# Editing a minibinder against a DUF3168 protein

The binder covers a patch of β-strands and adjoining loops on a DUF3168 domain-containing protein from Sphingomonadaceae. This surface presents two tryptophans, several glycines and a scattering of charged side chains.

Target sequence: MSARDVLMAAVVARVRALPRLQGVTVFDAPPVRAGLPYVLVEEPVLAATGAQGWRGVEGRLTVTLADAGERPVRLRGLVDAVERGLATMPAAIGDGWRLGRMRLVRSRLVGSGGGDRWTGSAEFQLTMWRQDGETER

Starting binder, 70 residues: MLSREERVRRRREELLREGREKAERKIREGLDPEEVRRAFEFYERSMLTMDDIDRLEEFHRAFMDFMNRS

Predicted complex (target, then binder):
């Protein structure tokens, strides 16, 4: 699996497992139609780094949340849960990849659509790495 | 009494010193300085963003293992 695929699968699984998000639909692609609230794990922006035999990836990942209401009380709680949940993700994320850290770098909550719709977003800086298993000394 | 945050900061600094010394030694032993620099920069940037001792230790060990294989 590519580093992108591994990261996406791990983040989606993590978000779906958060107790506060029970019953909230989690998408990994923009929904055409969706009930509210929902969570979207956006495609990350990734760059290869590291050295031969020690593969690294650095990047940014944004999780967007959407909800309805005159005030975003429920959405604030959901955003907080995602922020904490991703910041504490286990290091093992699959296919031999290890997650260095999911660091929250920006959190936003804005109104849209006439004032009764709300969008939250949490943007993370991340690193992940994988050592080739061919030789260990 | 040290807070969790202070323990993490101190351990990070300690591990980074060890990693830098290792990288410098490997350059003296004949490894390509540019390749070592690339590996160390990734290592350093990543360590600076981590806030958990177990993550720091694991990543540091991975770097040291990589240097030993090189």
């Amino acid at each position: 699996m590519s580093a992108r695929d591994v990261l996406m699968a791990a983040v989606v699984a993590r978000v779906r497992a958060l107790p506060r998000l029970q019953g909230v639909t989690v998408f990994d692609a923009p929904p055409v139609r969706a009930g509210l609230p929902y969570v979207l794990v956006e495609e990350p922006v990734l760059a290869a780094t590291g050295a031969q035999g020690w593969r690294g990836v650095e990047g940014r990942l944004t999780v967007t949340l959407a909800d309805a209401g005159e005030r975003p009380v429920r959405l604030r709680g959901l955003v907080d849960a995602v922020e904490r949940g991703l910041a504490t993700m286990p290091a093992a994320i699959g296919d031999g990849w290890r997650l260095g850290r999911m660091r929250l770098v920006r959190s936003r909550l804005v109104g849209s659509g006439g004032g009764d719709r709300w969008t939250g977003s949490a943007e993370f800086q991340l690193t992940m790495w994988r050592q080739d298993g061919e030789t260990e000394r | 009494m040290l807070s969790r945050e202070e323990r993490v900061r101190r351990r990070r600094e300690e591990l980074l010193r060890e990693g830098r010394e290792k990288a410098e030694r490997k350059i003296r032993e004949g490894l390509d300085p540019e390749e070592v620099r690339r590996a160390f920069e990734f290592y350093e940037r990543s360590m600076l963003t981590m806030d958990d001792i177990d993550r720091l230790e694991e990543f540091h060990r991975a770097f040291m293992d990589f240097m030993n294989r090189s």

The binder meets the target through helix 2, helix 3 and the loop between them. All structures here are computer models, and every effect on binding is predicted from them rather than measured. Each design edits the current lead, initially the starting binder.

## 1. A39Y, D51Y and F63V

Is predicted binding better after these edits, or not?

Result: It is far worse. Binder D51 originally forms a salt bridge with target R101, while binder F63 rests against target W54 and A39 grazes it. The edited binder cannot be placed reliably, and no single edit can be blamed.

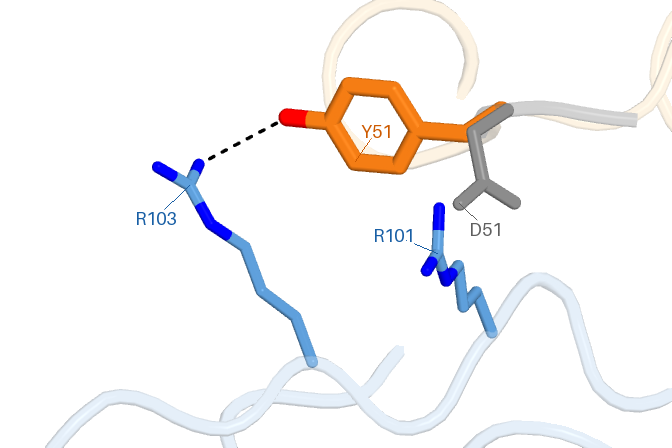
D51Y near target R101 and R103, with the old side chain gray, the new one orange and target residues blue. Here and below, any dashes link polar atoms that lie close in one sampled model; a bond that most other predictions lack is treated as absent in the text.

## 2. R55K

With R55K, would the binder hold the target more firmly?

Result: No, less firmly, by prediction. Binder R55, in helix 3, hydrogen-bonds to the backbone of target M89, L99 and G100. Lysine yields no dependable model of the complex, suggesting that positive charge alone cannot replace arginine's broad, flat end.

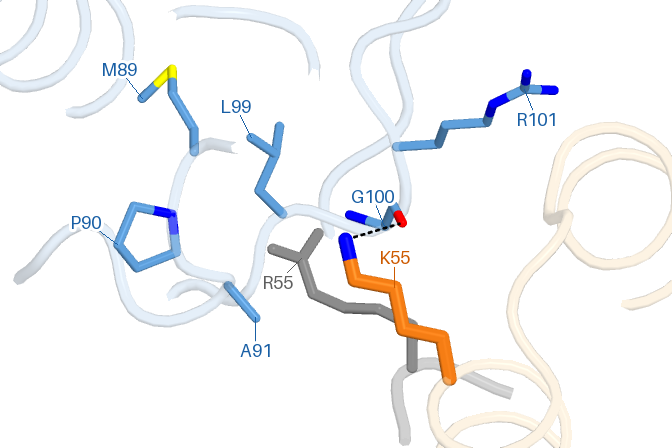
R55K beside target M89, A91, L99 and G100.

## 3. F66S

Will the target be bound less tightly after F66S?

Result: Yes, predicted binding is looser. Binder F66, in helix 3, covers target loop residues A51, G53 and W54. Serine is probably too small and polar to do likewise, though its contacts remain uncertain.

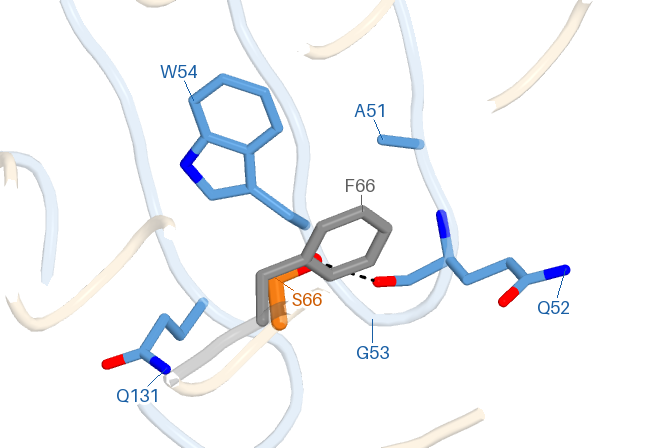
F66S beside target A51, G53 and W54.

## 4. E35N

What does E35N do to target engagement?

Result: Much stronger engagement is predicted, and this design becomes the current lead. The glutamate in binder helix 2 only brushes target A51. Asparagine lies against target Q52 and hydrogen-bonds to its backbone, so a shorter, neutral side chain may fit this loop better.

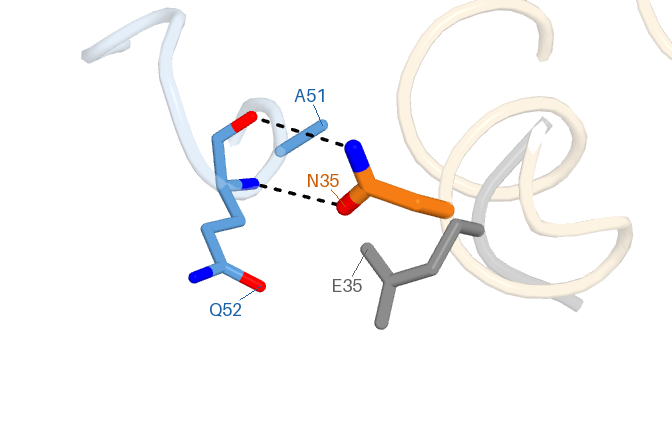
E35N beside target A51 and Q52.

## 5. A39F

Does A39F impair binding?

Result: Yes, modelled binding suffers greatly. In the current lead, binder A39 sits against target W54; phenylalanine meets target A51 instead. Binder R38 gains a hydrogen bond to the backbone of target G50, but F42 loses touch with that glycine and N35 leaves target Q52. The ring probably crowds helix 2 against the loop.

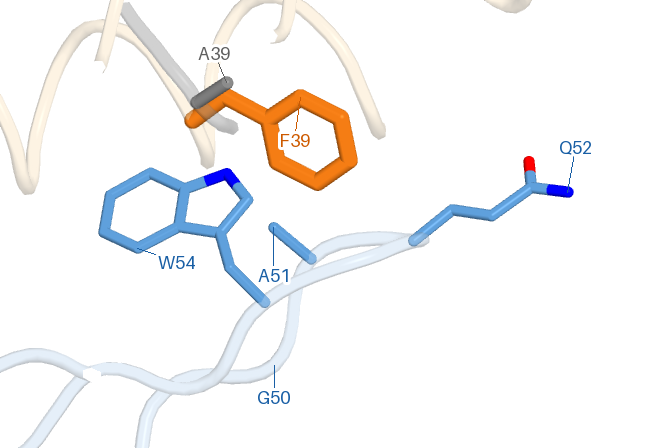
A39F among target G50, A51, Q52 and W54.

## 6. F66H

Does the F66H design bind more tightly than the current lead?

Result: No, far less tightly, by prediction. Histidine keeps contact with target W54 but loses G53, and binder N35 separates from target Q52. A smaller, more polar ring seems to support this loop poorly.

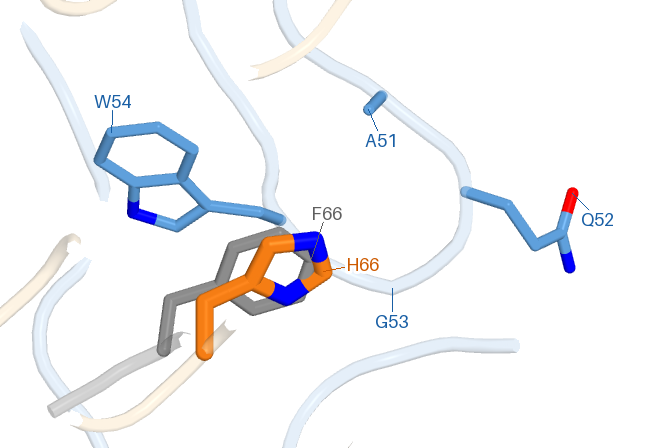
F66H beside target Q52, G53 and W54.

## 7. F42Y, S46H and A62W

Is binding better after these three edits?

Result: No, it is predicted to be far worse. Binder F42 nestles among target T49, G50, W54, G56 and W129, while binder S46 and A62 adjoin target T127 and W129, respectively. Every edit adds bulk, so crowding is plausible, but no trustworthy structure emerges to confirm it.

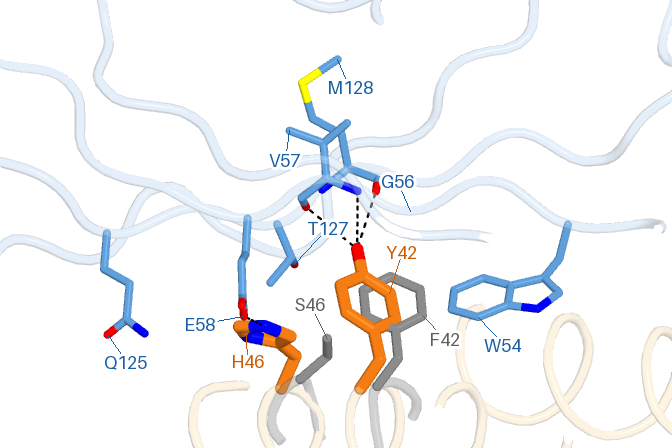
F42Y and S46H near target W54, G56 and T127.

## 8. F59L

Would F59L give the binder a firmer hold?

Result: No, the expected hold is about the same, and the edit is set aside. Leucine in helix 3 touches target W54 and W129 as phenylalanine does, suggesting that a nonaromatic hydrophobe suffices. Elsewhere, binder R45 loses its hydrogen bond to target T49, while binder F42 and A62 gain contacts.

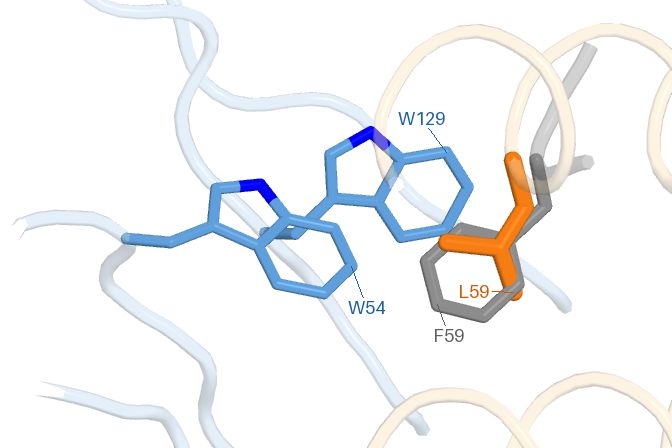
F59L beside target W54 and W129.

## 9. F42L, T49E and E58Y

Will these binder edits loosen binding?

Result: Yes, greatly, according to the prediction. Binder L42 loses phenylalanine's contact with target T49, and binder Y58 touches target R98 without the former salt bridge. Binder E49 adds a hydrogen bond to target T127. Either loss could outweigh that gain, but the effects cannot be separated.

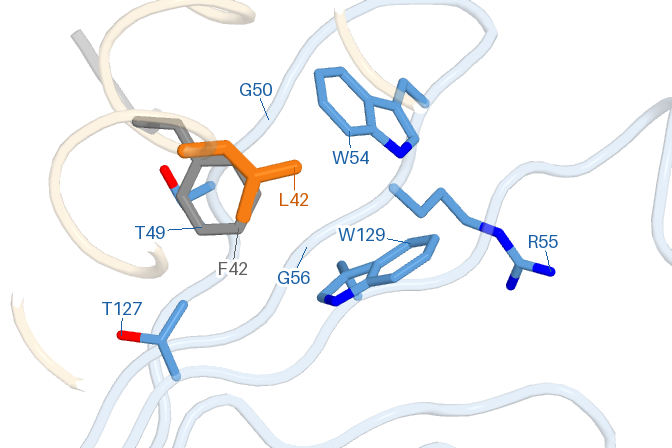
F42L among target T49, G50, W54, G56 and W129.

## 10. A39W, F42S and S46N

How should these edits affect target engagement?

Result: Far weaker engagement is predicted, with no reliable placement of the binder. Binder A39 and F42 both lie against target W54 in the current lead. Enlarging one and shrinking the other may spoil the fit of helix 2, and S46N may also contribute.

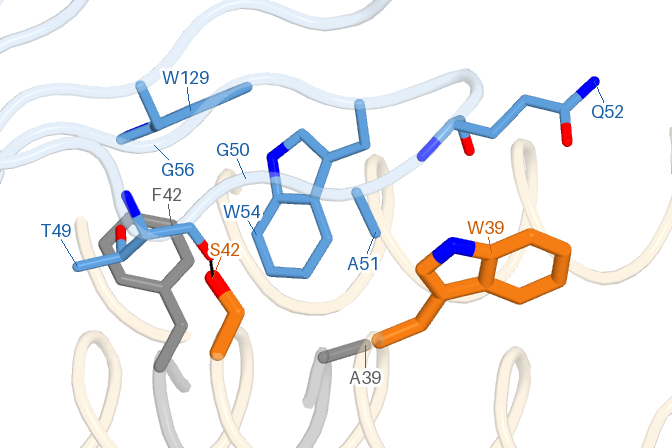
F42S and A39W near target G50, A51, W54 and W129.

## 11. R55F

Does R55F impair binding?

Result: No, predicted binding is about unchanged, and the current lead stays. Phenylalanine gives up arginine's hydrogen bonds but lies against target G100 and R101. Binder D52 also gains contact with R101, while binder M50 loses G100. Since lysine fares worse, a flat group may matter more here than charge.

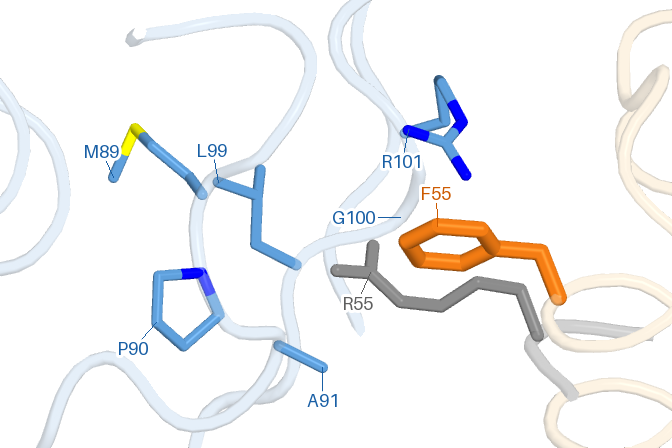
R55F beside target L99, G100 and R101.

## 12. N35E, F59L and F66Q

Does this design bind more tightly than the current lead?

Result: No, its computed binding is far weaker. Binder E35 keeps the hydrogen bond to target Q52 but no longer packs against it. Binder Q66 still touches target G53 and W54 and bonds to the Q52 backbone, while binder Y43 loses W54. F59L alone is neutral, so suspicion falls on the other two edits.

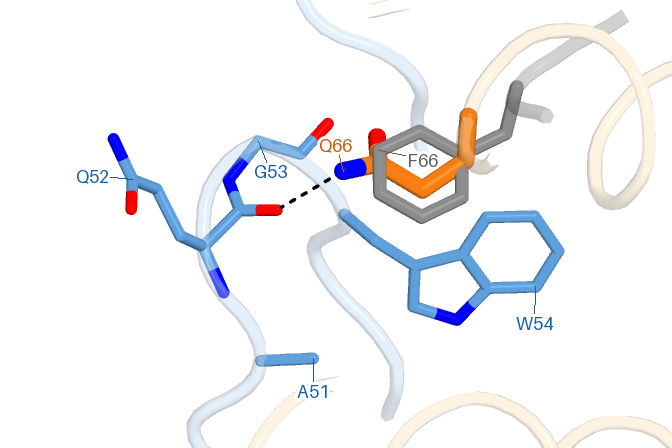
F66Q beside target Q52, G53 and W54.

## 13. R38Q

Is binding better after R38Q, or not?

Result: Predicted binding is essentially unchanged, and arginine stays. Binder R38, in helix 2, rests on target A51, whereas glutamine only skims G50 and A51. That contact apparently contributes little.

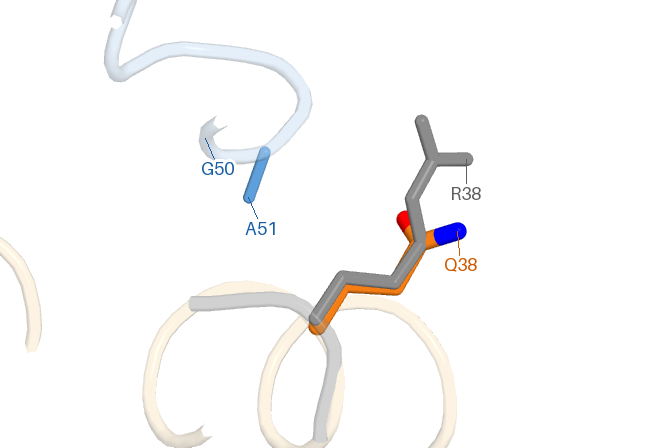
R38Q near target G50 and A51.

## 14. F66W

Would the binder grip the target more firmly with F66W?

Result: No, the modelled grip is much weaker. Tryptophan keeps target W54, gains A51 and hydrogen-bonds to the Q52 backbone, but loses G53. The larger ring may match the loop poorly despite its added bond.

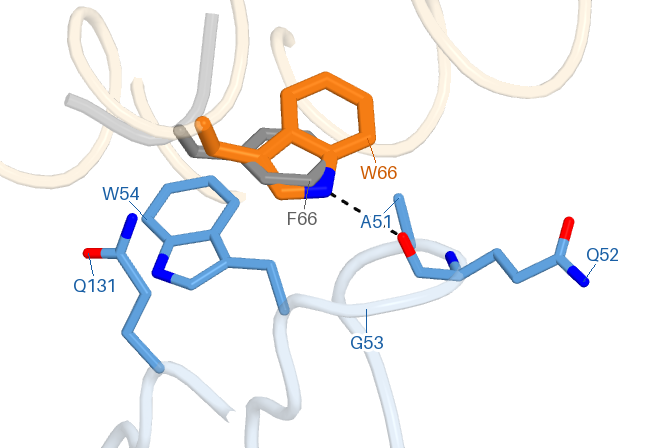
F66W beside target A51, Q52, G53 and W54.

## 15. S46T, D52S and F59L

Will the target be bound less tightly after these edits?

Result: No, tighter binding is predicted, and all three join the current lead. Binder T46 packs against target T127, which serine scarcely reaches, and binder L59 retains target W54 and W129. Binder loop position 52 makes no steady contact before or after. Threonine's extra methyl is a plausible contributor, but no design isolates it.

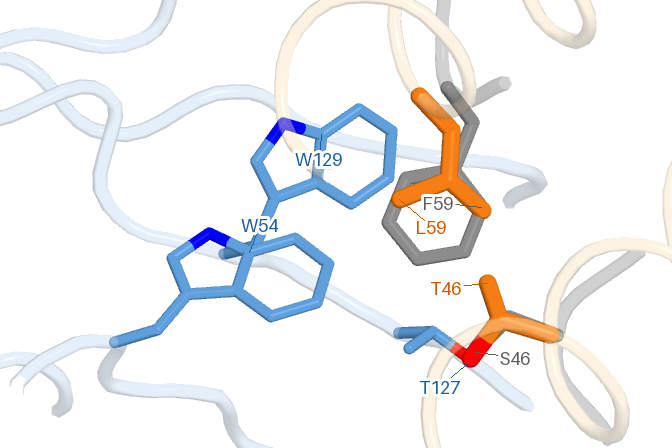
F59L and S46T beside target W54, T127 and W129.

## 16. F42L, E58Q and R69G

What consequence do these edits have for target engagement?

Result: Much weaker engagement is expected. Binder L42 again misses target T49, and Q58 trades a salt bridge with target R98 for a hydrogen bond. Binder G69 loses arginine's links to the target's G53 backbone and D132, and may destabilize helix 3. Any of these could contribute.

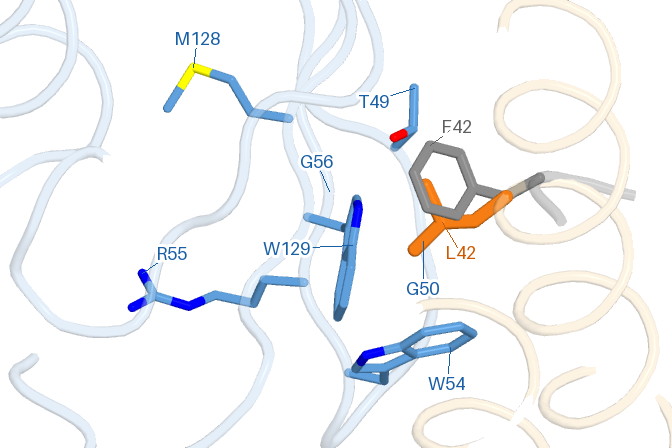
F42L among target T49, G50, W54, G56 and W129.

## What this target wants from a binder

The best design is number 15, carrying E35N, S46T, D52S and F59L. Its predicted binding is far better than the starting binder's, and its interface is modelled with confidence.

Final sequence: MLSREERVRRRREELLREGREKAERKIREGLDPENVRRAFEFYERTMLTMDSIDRLEELHRAFMDFMNRS

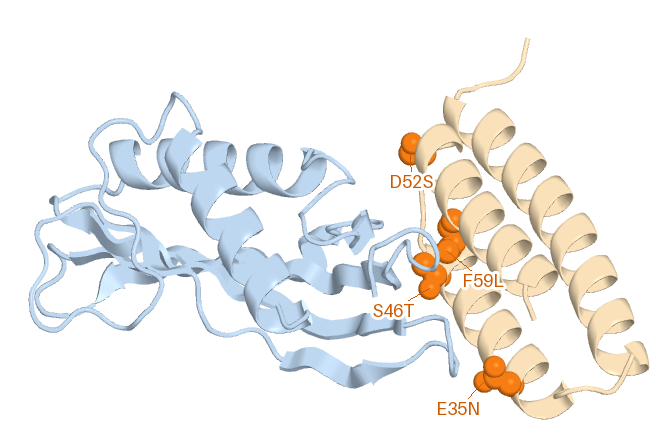
The final complex, with the target pale blue, the binder pale orange and side chains that differ from the start as orange spheres.

The predictions favor a closely fitted hydrophobic face over target W54 and W129, built from binder A39, F42, Y43, L59, A62, F63 and F66. They favor a small residue at 39 and phenylalanine at 66, while 59 accepts leucine or phenylalanine. F42 looks worth keeping, although it is only ever changed alongside other residues.

Around this core, the clearest predicted gain comes from binder N35 against target Q52. Threonine at 46 may help, and 55 accepts arginine or phenylalanine. The best design also retains salt bridges from binder R45, D51, E58 and R69 to target E58, R101, R98 and D132, respectively, though none is tested alone.

The predictions argue against aromatic bulk at binder position 39, lysine at 55, and polar or oversized replacements at 66.